Antibody Fv variants against a DUF465 domain-containing protein

The target was a DUF465 domain-containing protein, possibly represented here by a single domain. The site was a helical surface that combined a stretch rich in lysine and arginine with a patch of hydrophobic side chains and glutamates.

Target sequence: MNDYINRYQRQYKNALKTYEKLEKVKAEIDFKLKSNPVCSHLHKDLRTVNLDIKITLNEIEHIESHIHQHES

Starting Fv: VH: QVQLVQSGAEVKKPGSSVKVSCKASGGTSSFYVFHWVRQAPGQGLEWMGIIRVTTGFQYYNQRFKGRVTITADESTSTAYMELSSLRSEDTAVYYCARIDPDINSITALGVWGQGTLVTVSS VL: DIVMTQTPLSLSVTPGQPASISCRSSQSLVDSDGDDQLHWYLQKPGQSPQLLIYEASNRVSGVPDRFSGSGSGTDFTLKISRVEAEDVGVYYCMQTVILLTTFGQGTKLEIK

Backbone model:
Amino acid sequence: MNDYINRYQRQYKNALKTYEKLEKVKAEIDFKLKSNPVCSHLHKDLRTVNLDIKITLNEIEHIESHIHQHES
Amino acid sequence: QVQLVQSGAEVKKPGSSVKVSCKASGGTSSFYVFHWVRQAPGQGLEWMGIIRVTTGFQYYNQRFKGRVTITADESTSTAYMELSSLRSEDTAVYYCARIDPDINSITALGVWGQGTLVTVSS
Amino acid sequence: DIVMTQTPLSLSVTPGQPASISCRSSQSLVDSDGDDQLHWYLQKPGQSPQLLIYEASNRVSGVPDRFSGSGSGTDFTLKISRVEAEDVGVYYCMQTVILLTTFGQGTKLEIK
């Protein structure tokens, strides 16, 4: 039981770091789009990173739900 | 620049409850969390729990089993910590804390409130 | 729980001399990226804790370069190359590799 909960708590922190990296990539793309707003390559990259962010947020919420069930 | 301002000191009787507030000002991130940490006089730091404001996710130190409730009001950027069934051992300074968006760490607690002294005495 | 053990618990140092504080954890603090989720704080008398070092070795902007952090895995060290009067207070290590956050017991630094 302790190892099980500990692993979920580690997974939570790992997912937070993945989210942070993706937000930095997004911010870099957004910055480049200010000077090149019609670049189709940058818009494709933006769509890709936004999808990865959504997937990561969904994973984080799944882990939160799992931790909450074992806490209460 | 994020700042945390806490409610004022309180004196409580054993068996009662206390609710400490923590108002954030400045920038916010998608991971809008508040931590609560306490420190008894002359003692070390003791982590109490966390709330993630956007989802309401809460996690508590088992030491406070059933006595602590952490809540937040997103519209006012304010977190609350309520500790019930107070004992003299709960006399402590209570801090709220958050990550600092200017620091390259999503887990280190870089922004701390000024602390709220709660004294429990008969 | 991850238990954090600091040594020494009290340290008396002559001004200008070095100081060294150890922190050991009951489990590895290394995350999936290979980063140590170990942080150092100073609590000066009457103040809130102040973050000095994050992720074992990264100094927060504005922290003097006489402070340095080192170590990995389960063994970490905070060093002050030349202690000054303003360094007086209690030093804490803290881990955030798991959600349940824990601190070391604290190391009180005094001027001799």
């Amino acid at each position: 039981m302790n190892d099980y909960i500990n692993r979920y708590q580690r997974q939570y922190k790992n997912a937070l770091k993945t989210y942070e990296k993706l937000e930095k990539v997004k911010a870099e793309i957004d910055f480049k789009l200010k000077s090149n707003p019609v670049c189709s390559h940058l818009h494709k990259d933006l769509r890709t990173v936004n999808l990865d962010i959504k997937i990561t947020l969904n994973e984080i919420e799944h882990i939160e739900s799992h931790i909450h069930q074992h806490e209460s | 620049q994020v700042q945390l301002v806490q409610s004022g000191a309180e004196v409580k009787k054993p068996g009662s409850s206390v609710k400490v507030s923590c108002k954030a000002s400045g920038g916010t991130s998608s991971f809008y969390v508040f931590h609560w940490v306490r420190q008894a006089p002359g003692q070390g730091l003791e982590w109490m729990g966390i709330i993630r404001v956007t989802t309401g996710f809460q996690y508590y130190n088992q030491r406070f089993k059933g006595r602590v409730t952490i809540t937040a009001d997103e519209s006012t950027s304010t977190a609350y910590m309520e500790l019930s069934s107070l004992r003299s051992e709960d006399t402590a300074v209570y801090y709220c804390a958050r990550i600092d968006p200017d620091i390259n760490s999503i887990t280190a607690l870089g922004v701390w409130g000024q602390g709220t002294l709660v004294t429990v005495s008969s | 729980d991850i238990v954090m053990t600091q040594t020494p618990l009290s340290l008396s140092v002559t001004p200008g001399q070095p100081a060294s504080i150890s922190c050991r954890s009951s489990q590895s603090l290394v995350d999936s990226d290979g980063d140590d989720q170990l942080h150092w704080y100073l609590q000066k008398p009457g103040q809130s804790p102040q973050l000095l070092i994050y992720e074992a070795s990264n100094r927060v902007s504005g922290v003097p370069d006489r402070f340095s952090g080192s170590g990995s895995g389960t063994d970490f060290t905070l060093k002050i190359s030349r202690v000054e009067a303003e360094d007086v207070g209690v030093y804490y290590c803290m881990q955030t590799v798991i959600l349940l956050t824990t601190f070391g017991q604290g190391t009180k630094l005094e001027i001799k």

All structures and binding outcomes described here were predicted computationally, and none was measured. Binder residues carry the prefix H: (heavy chain) or L: (light chain), and target residues carry none. Numbering is sequential along each chain and follows no antibody scheme. Each variant was made from, and compared with, the best design up to that point, called the parent.

1. According to the prediction, L:D35N + L:I98L bound the target less well than the parent. In the starting design, L:Asp35 in CDR-L1 formed a salt bridge with Lys17, and L:Ile98 in CDR-L3 rested against Gln9 and Arg10. The variant could not be placed reliably on the target. Either the lost charge or the altered side-chain branching may have been responsible, and neither mutation was kept.

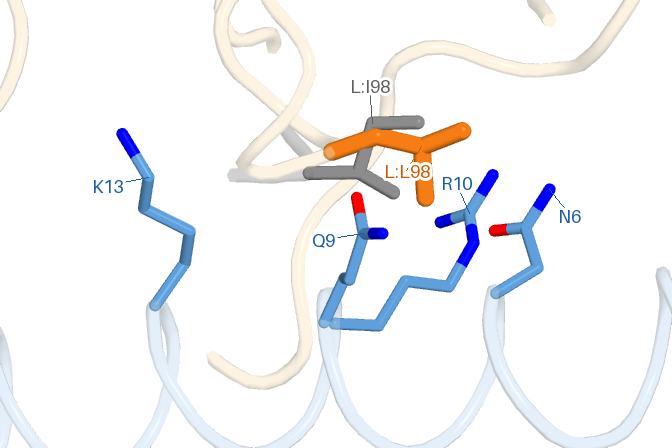
L:I98L near Gln9 and Arg10, with the variant laid onto the parent's pose (old side chain gray, new one orange, target residues blue). In every panel, a dashed line is a polar contact in that particular model; some don't hold up in repeat predictions, and the text doesn't count them.

2. Predicted affinity after L:D35K stood far below that of the parent. The mutation put a positive charge where the aspartate had paired with Lys17, and no dependable binding mode emerged. Together with variant 1, this suggested a need for an acid here, with lysine probably adding repulsion to the loss of the salt bridge.

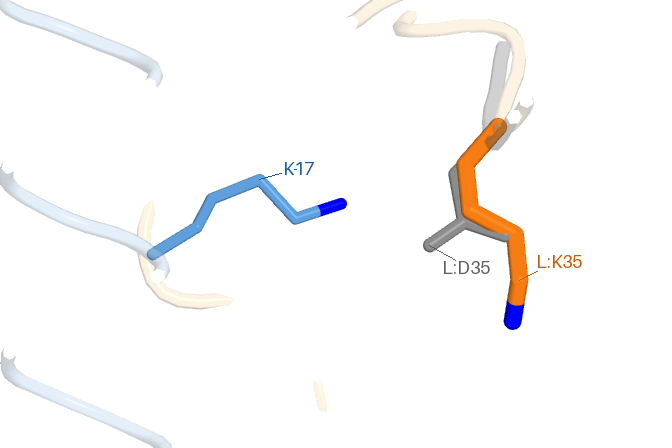
L:D35K with target Lys17.

3. The computed binding verdict for H:Q58T + L:Q27D was an improvement, and the variant became the parent. In CDR-L1, L:Gln27 had hydrogen-bonded to Asn6, whereas L:Asp27 formed a salt bridge with Arg10, which also gained a backbone hydrogen bond with L:Val30. In CDR-H2, H:Gln58 had only grazed His68 and Glu71, whereas H:Thr58 made a backbone hydrogen bond with His68. Contacts were lost between H:Ser30 and Tyr19, H:Phe31 and Ile60, and H:Ile106 and Leu16. The gains apparently outweighed these losses, although this comparison could not apportion the benefit between the mutations.

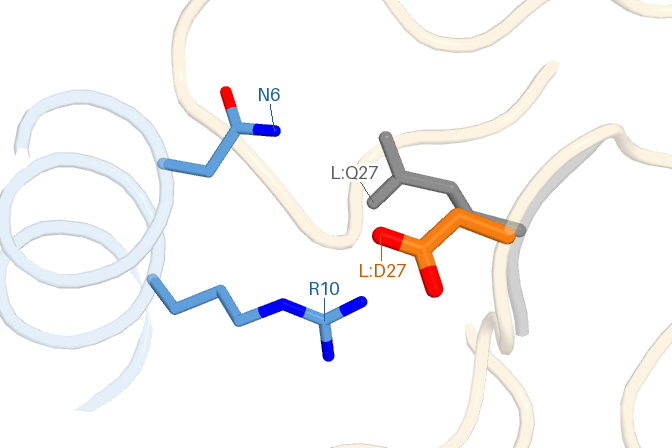
L:Q27D with target Asn6 and Arg10.

4. For H:F57L, the prediction was much weaker binding. H:Phe57 in CDR-H2 had lain against Tyr12, Glu64, Ile67 and His68, and the leucine variant yielded no credible complex. Leucine is hydrophobic but lacks a broad, flat ring, so hydrophobicity alone seemed insufficient to cover this patch.

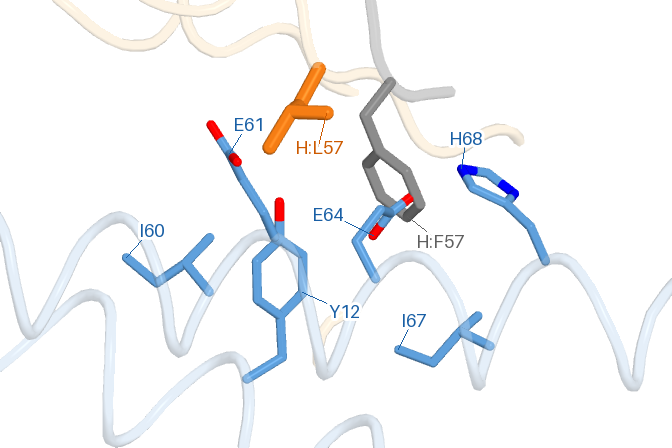
H:F57L with target Tyr12, Glu64, Ile67 and His68.

5. According to the model, H:F57L + H:Y59H bound far worse than the parent. Besides removing the phenylalanine, this variant replaced nearby H:Tyr59, which had hydrogen-bonded to Gln9 and packed against Gln9, Ile67 and Glu71. Its position on the target was uncertain. Because H:F57L alone had already caused a large predicted loss, the effect of the histidine could not be judged.

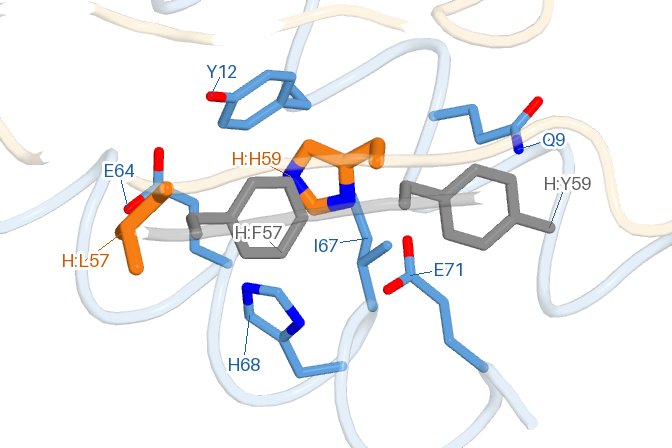
H:F57L + H:Y59H with target Gln9, Tyr12, Glu64, Ile67, His68 and Glu71.

6. Modelled affinity after L:I98Q fell far below the parent's. The glutamine stayed against Gln9 but gave up the isoleucine's contact with Arg10. Backbone hydrogen bonds between L:Val30 and Arg10 and between L:Leu99 and Gln9 also disappeared, as did the packing of H:Thr55 against Glu61. A nonpolar side chain here probably helped seat both light-chain loops by lying along the aliphatic parts of Gln9 and Arg10.

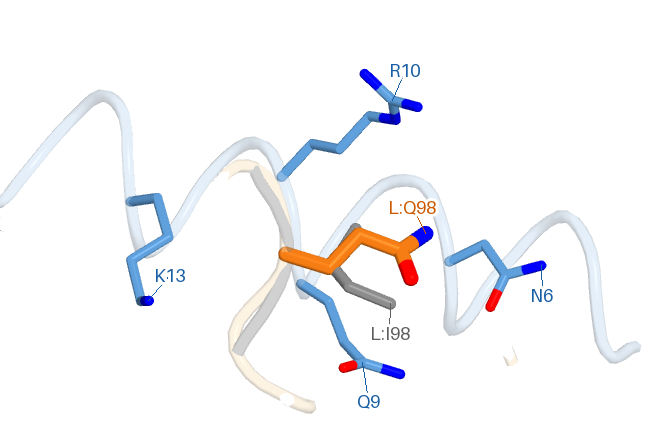
L:I98Q with target Asn6, Gln9, Arg10 and Lys13.

7. The verdict on H:T107D + L:L99W was that predicted binding worsened greatly. H:Thr107 in CDR-H3 had contacted Lys13, while L:Leu99 in CDR-L3 had packed against Gln9 and Tyr12 and made a backbone hydrogen bond with Gln9. No reliable arrangement was obtained for the variant. Tryptophan may have been too bulky for the space, but the aspartate could also have contributed.

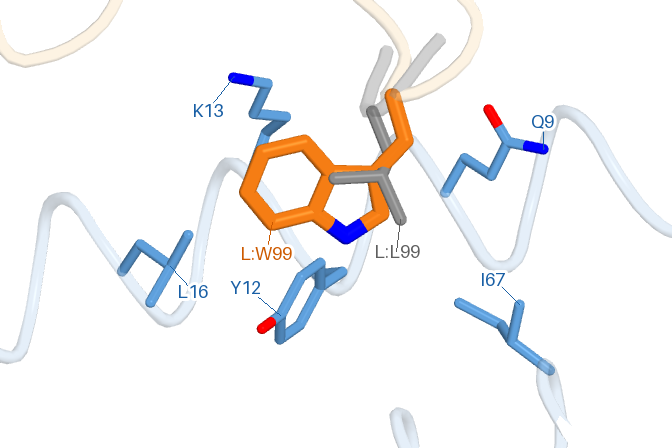
L:L99W with target Gln9, Tyr12, Lys13, Leu16 and Ile67.

8. For H:F31S, the prediction was stronger binding, and the mutation was carried forward. H:Phe31 in CDR-H1 had leaned against Glu20, and the serine hydrogen-bonded to it instead. H:Ile99 also came into contact with Glu20, H:Thr55 gained a hydrogen bond to Glu64, and H:Ile103 gained a backbone hydrogen bond with Lys24. A small hydroxyl side chain likely suited the carboxylate better than a phenyl ring did, and may have let the neighbouring loops settle closer.

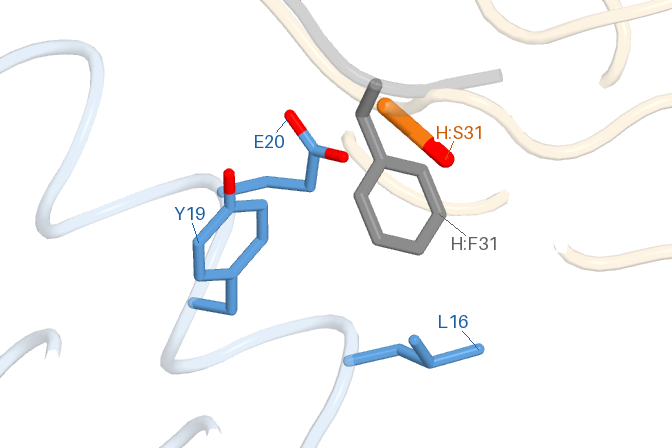
H:F31S with target Leu16, Tyr19 and Glu20.

9. The L:D27Q variant was predicted to bind far worse than the parent. Restoring the starting glutamine removed the salt bridge with Arg10 and left the residue without a consistent target contact, and the Fv adopted a different pose. This single reversion showed that the aspartate introduced in variant 3 mattered in its own right, probably as an anchor for CDR-L1.

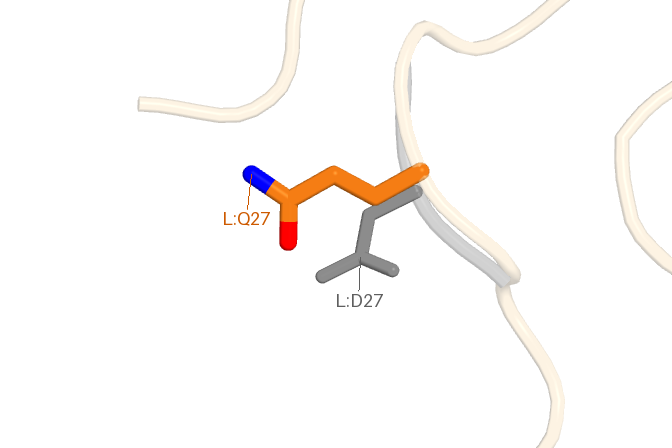
L:D27Q, with the parent laid onto the new pose and no target residue close enough to be drawn.

10. Computed affinity after H:T107A stood below that of the parent. The threonine had only brushed Lys13 in this parent, and the alanine made no persistent contact. So small a change in contacts did not readily explain the decline.

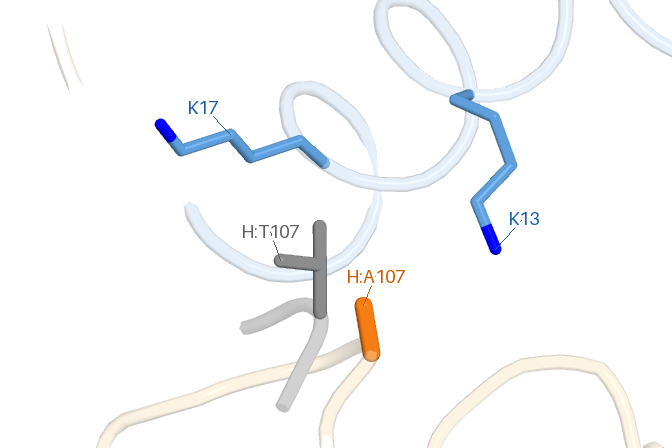
H:T107A with target Lys13 and Lys17.

11. The modelled verdict for H:S31K + L:D27S was a large loss of binding. H:Lys31 lost the serine's hydrogen bond to Glu20 and found no stable partner, despite its complementary charge. L:Ser27 kept only a marginal contact with Arg10 in place of the salt bridge. Given variant 9, removing the aspartate might have sufficed, so the lysine's share remained unknown.

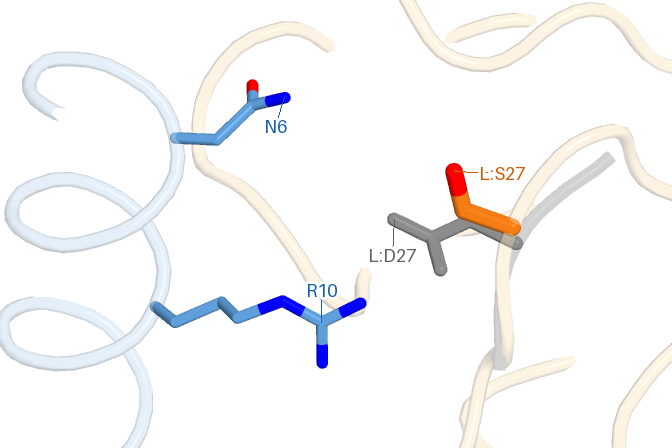
L:D27S with target Asn6 and Arg10.

12. For H:R52Y + L:I98E, the call was far weaker predicted binding. H:Arg52 in CDR-H2 had formed a salt bridge with Glu64 and lain against Ile60, while L:Ile98 had contacted Gln9 and Arg10. The variant bound in a different pose in the model, with H:Tyr52 against Ile55 and Glu59 and hydrogen-bonded to Asn58, and L:Glu98 just reaching His62. Losing a charge pair and a nonpolar contact together plausibly destabilised the original arrangement, but their effects were not separable.

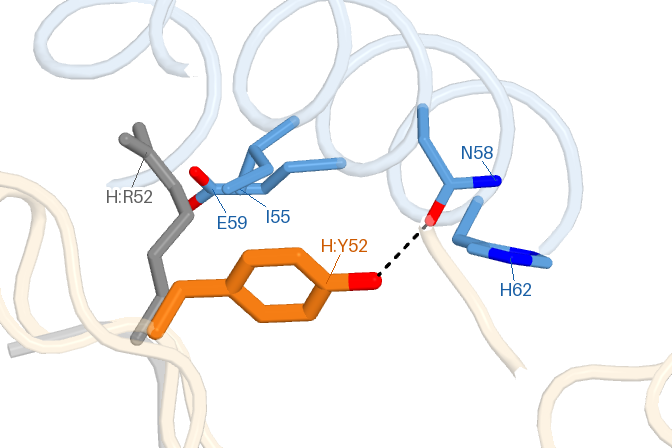
H:R52Y with target Ile55, Asn58, Glu59 and His62, the parent laid onto the new pose.

13. According to the prediction, L:L100W bound about as well as the parent, which was retained. Leucine and tryptophan at this CDR-L3 position both made a backbone hydrogen bond with Gln9. A contact that did not rely on this side chain would explain why the extra bulk was tolerated.

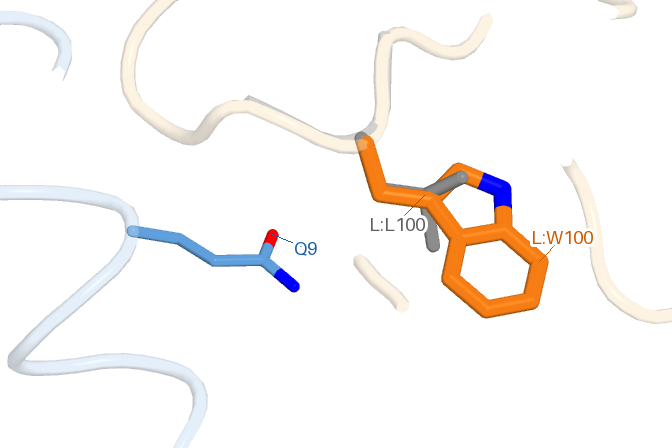
L:L100W with target Gln9.

14. Expected affinity after H:I99H + L:V97Y lay far below the parent's. In CDR-H3, the histidine scarcely reached Glu20, against which H:Ile99 had packed. In CDR-L3, the tyrosine preserved the valine's contact with Arg10. Elsewhere, H:Ile106 exchanged Lys21 for Leu16, and both the H:Ser31 hydrogen bond to Glu20 and the L:Asp27 salt bridge to Arg10 were lost. Either new ring may have disturbed the polar contact that shared its target residue.

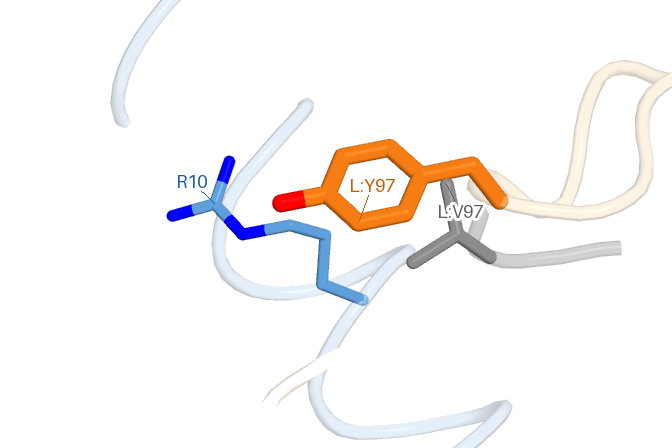
L:V97Y with target Arg10.

15. The verdict on H:I103D was improved predicted binding, and the variant became the parent. This CDR-H3 residue kept its backbone hydrogen bond with Lys24, while H:Ile106 gained packing against Lys24 and H:Thr107 against Lys17. The aspartate formed no salt bridge, so the benefit was probably indirect, through loop conformation or longer-range attraction to the lysine-rich surface.

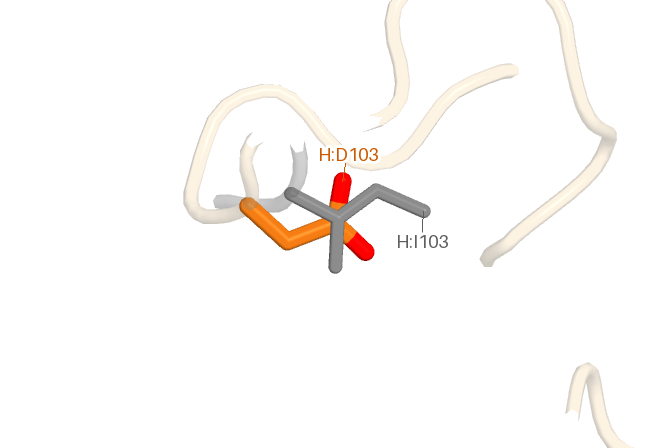
H:I103D, with no target residue close enough to be drawn.

16. For L:I98V, the prediction was essentially no difference in binding, and the isoleucine was kept. Valine lay against Gln9 and Arg10 just as isoleucine had. Set beside the glutamine of variant 6, this suggested that a nonpolar, beta-branched side chain served the position and that isoleucine's extra carbon was dispensable.

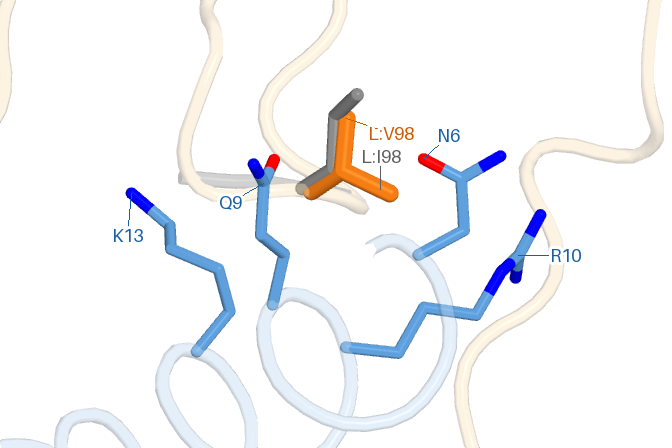
L:I98V with target Asn6, Gln9, Arg10 and Lys13.

17. The H:F57H variant was predicted to bind far worse than the parent. Histidine retained the contact with Glu64 but lost those the phenylalanine had made with Tyr12, Ile67 and His68, and H:Thr55 no longer hydrogen-bonded to Glu64. As neither leucine nor this smaller, polar ring could substitute, the patch appeared to need a side chain both aromatic and hydrophobic.

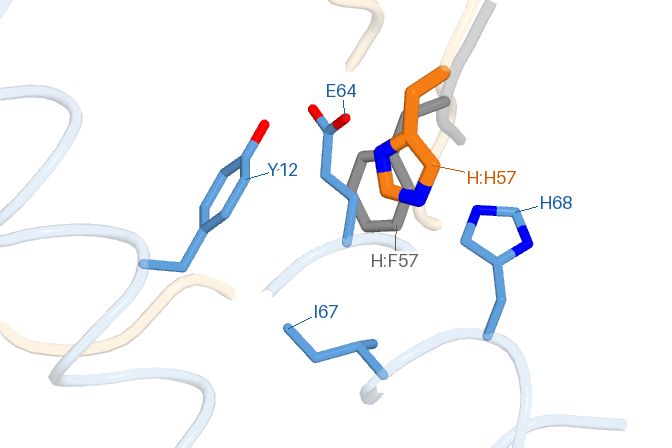
H:F57H with target Tyr12, Glu64, Ile67 and His68.

The best design overall was variant 15, which carried H:F31S + H:Q58T + H:I103D + L:Q27D. It was predicted to bind far better than the starting Fv, and its interface was modelled with confidence.

Final Fv: VH: QVQLVQSGAEVKKPGSSVKVSCKASGGTSSSYVFHWVRQAPGQGLEWMGIIRVTTGFTYYNQRFKGRVTITADESTSTAYMELSSLRSEDTAVYYCARIDPDDNSITALGVWGQGTLVTVSS VL: DIVMTQTPLSLSVTPGQPASISCRSSDSLVDSDGDDQLHWYLQKPGQSPQLLIYEASNRVSGVPDRFSGSGSGTDFTLKISRVEAEDVGVYYCMQTVILLTTFGQGTKLEIK

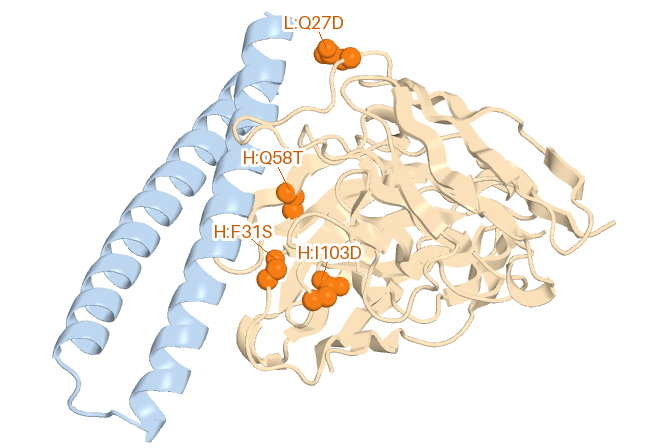
The whole final complex, with the target pale blue, the binder pale orange and the side chains that differ from the start as orange spheres.

Taken together, the predictions favored acidic CDR-L1 residues facing the target's basic stretch, with L:Asp27 paired to Arg10 and L:Asp35 to Lys17. L:Asp31 and L:Asp33 added salt bridges to the same stretch but were not varied. At the hydrophobic patch, the predictions favored phenylalanine at H:57, flanked by H:Arg52 and H:Tyr59, neither of which was mutated alone. They also preferred isoleucine or valine at L:98 against Gln9 and Arg10, a small hydrogen-bond donor at H:31 facing Glu20, aspartate at H:103 and threonine at H:107, while L:100 tolerated a larger side chain. They disfavored removing or reversing the tested CDR-L1 charges, placing a smaller or more polar residue at H:57, and making L:98 polar. Larger rings at L:97, L:99 and H:99 also warranted caution, although that evidence came only from paired mutations.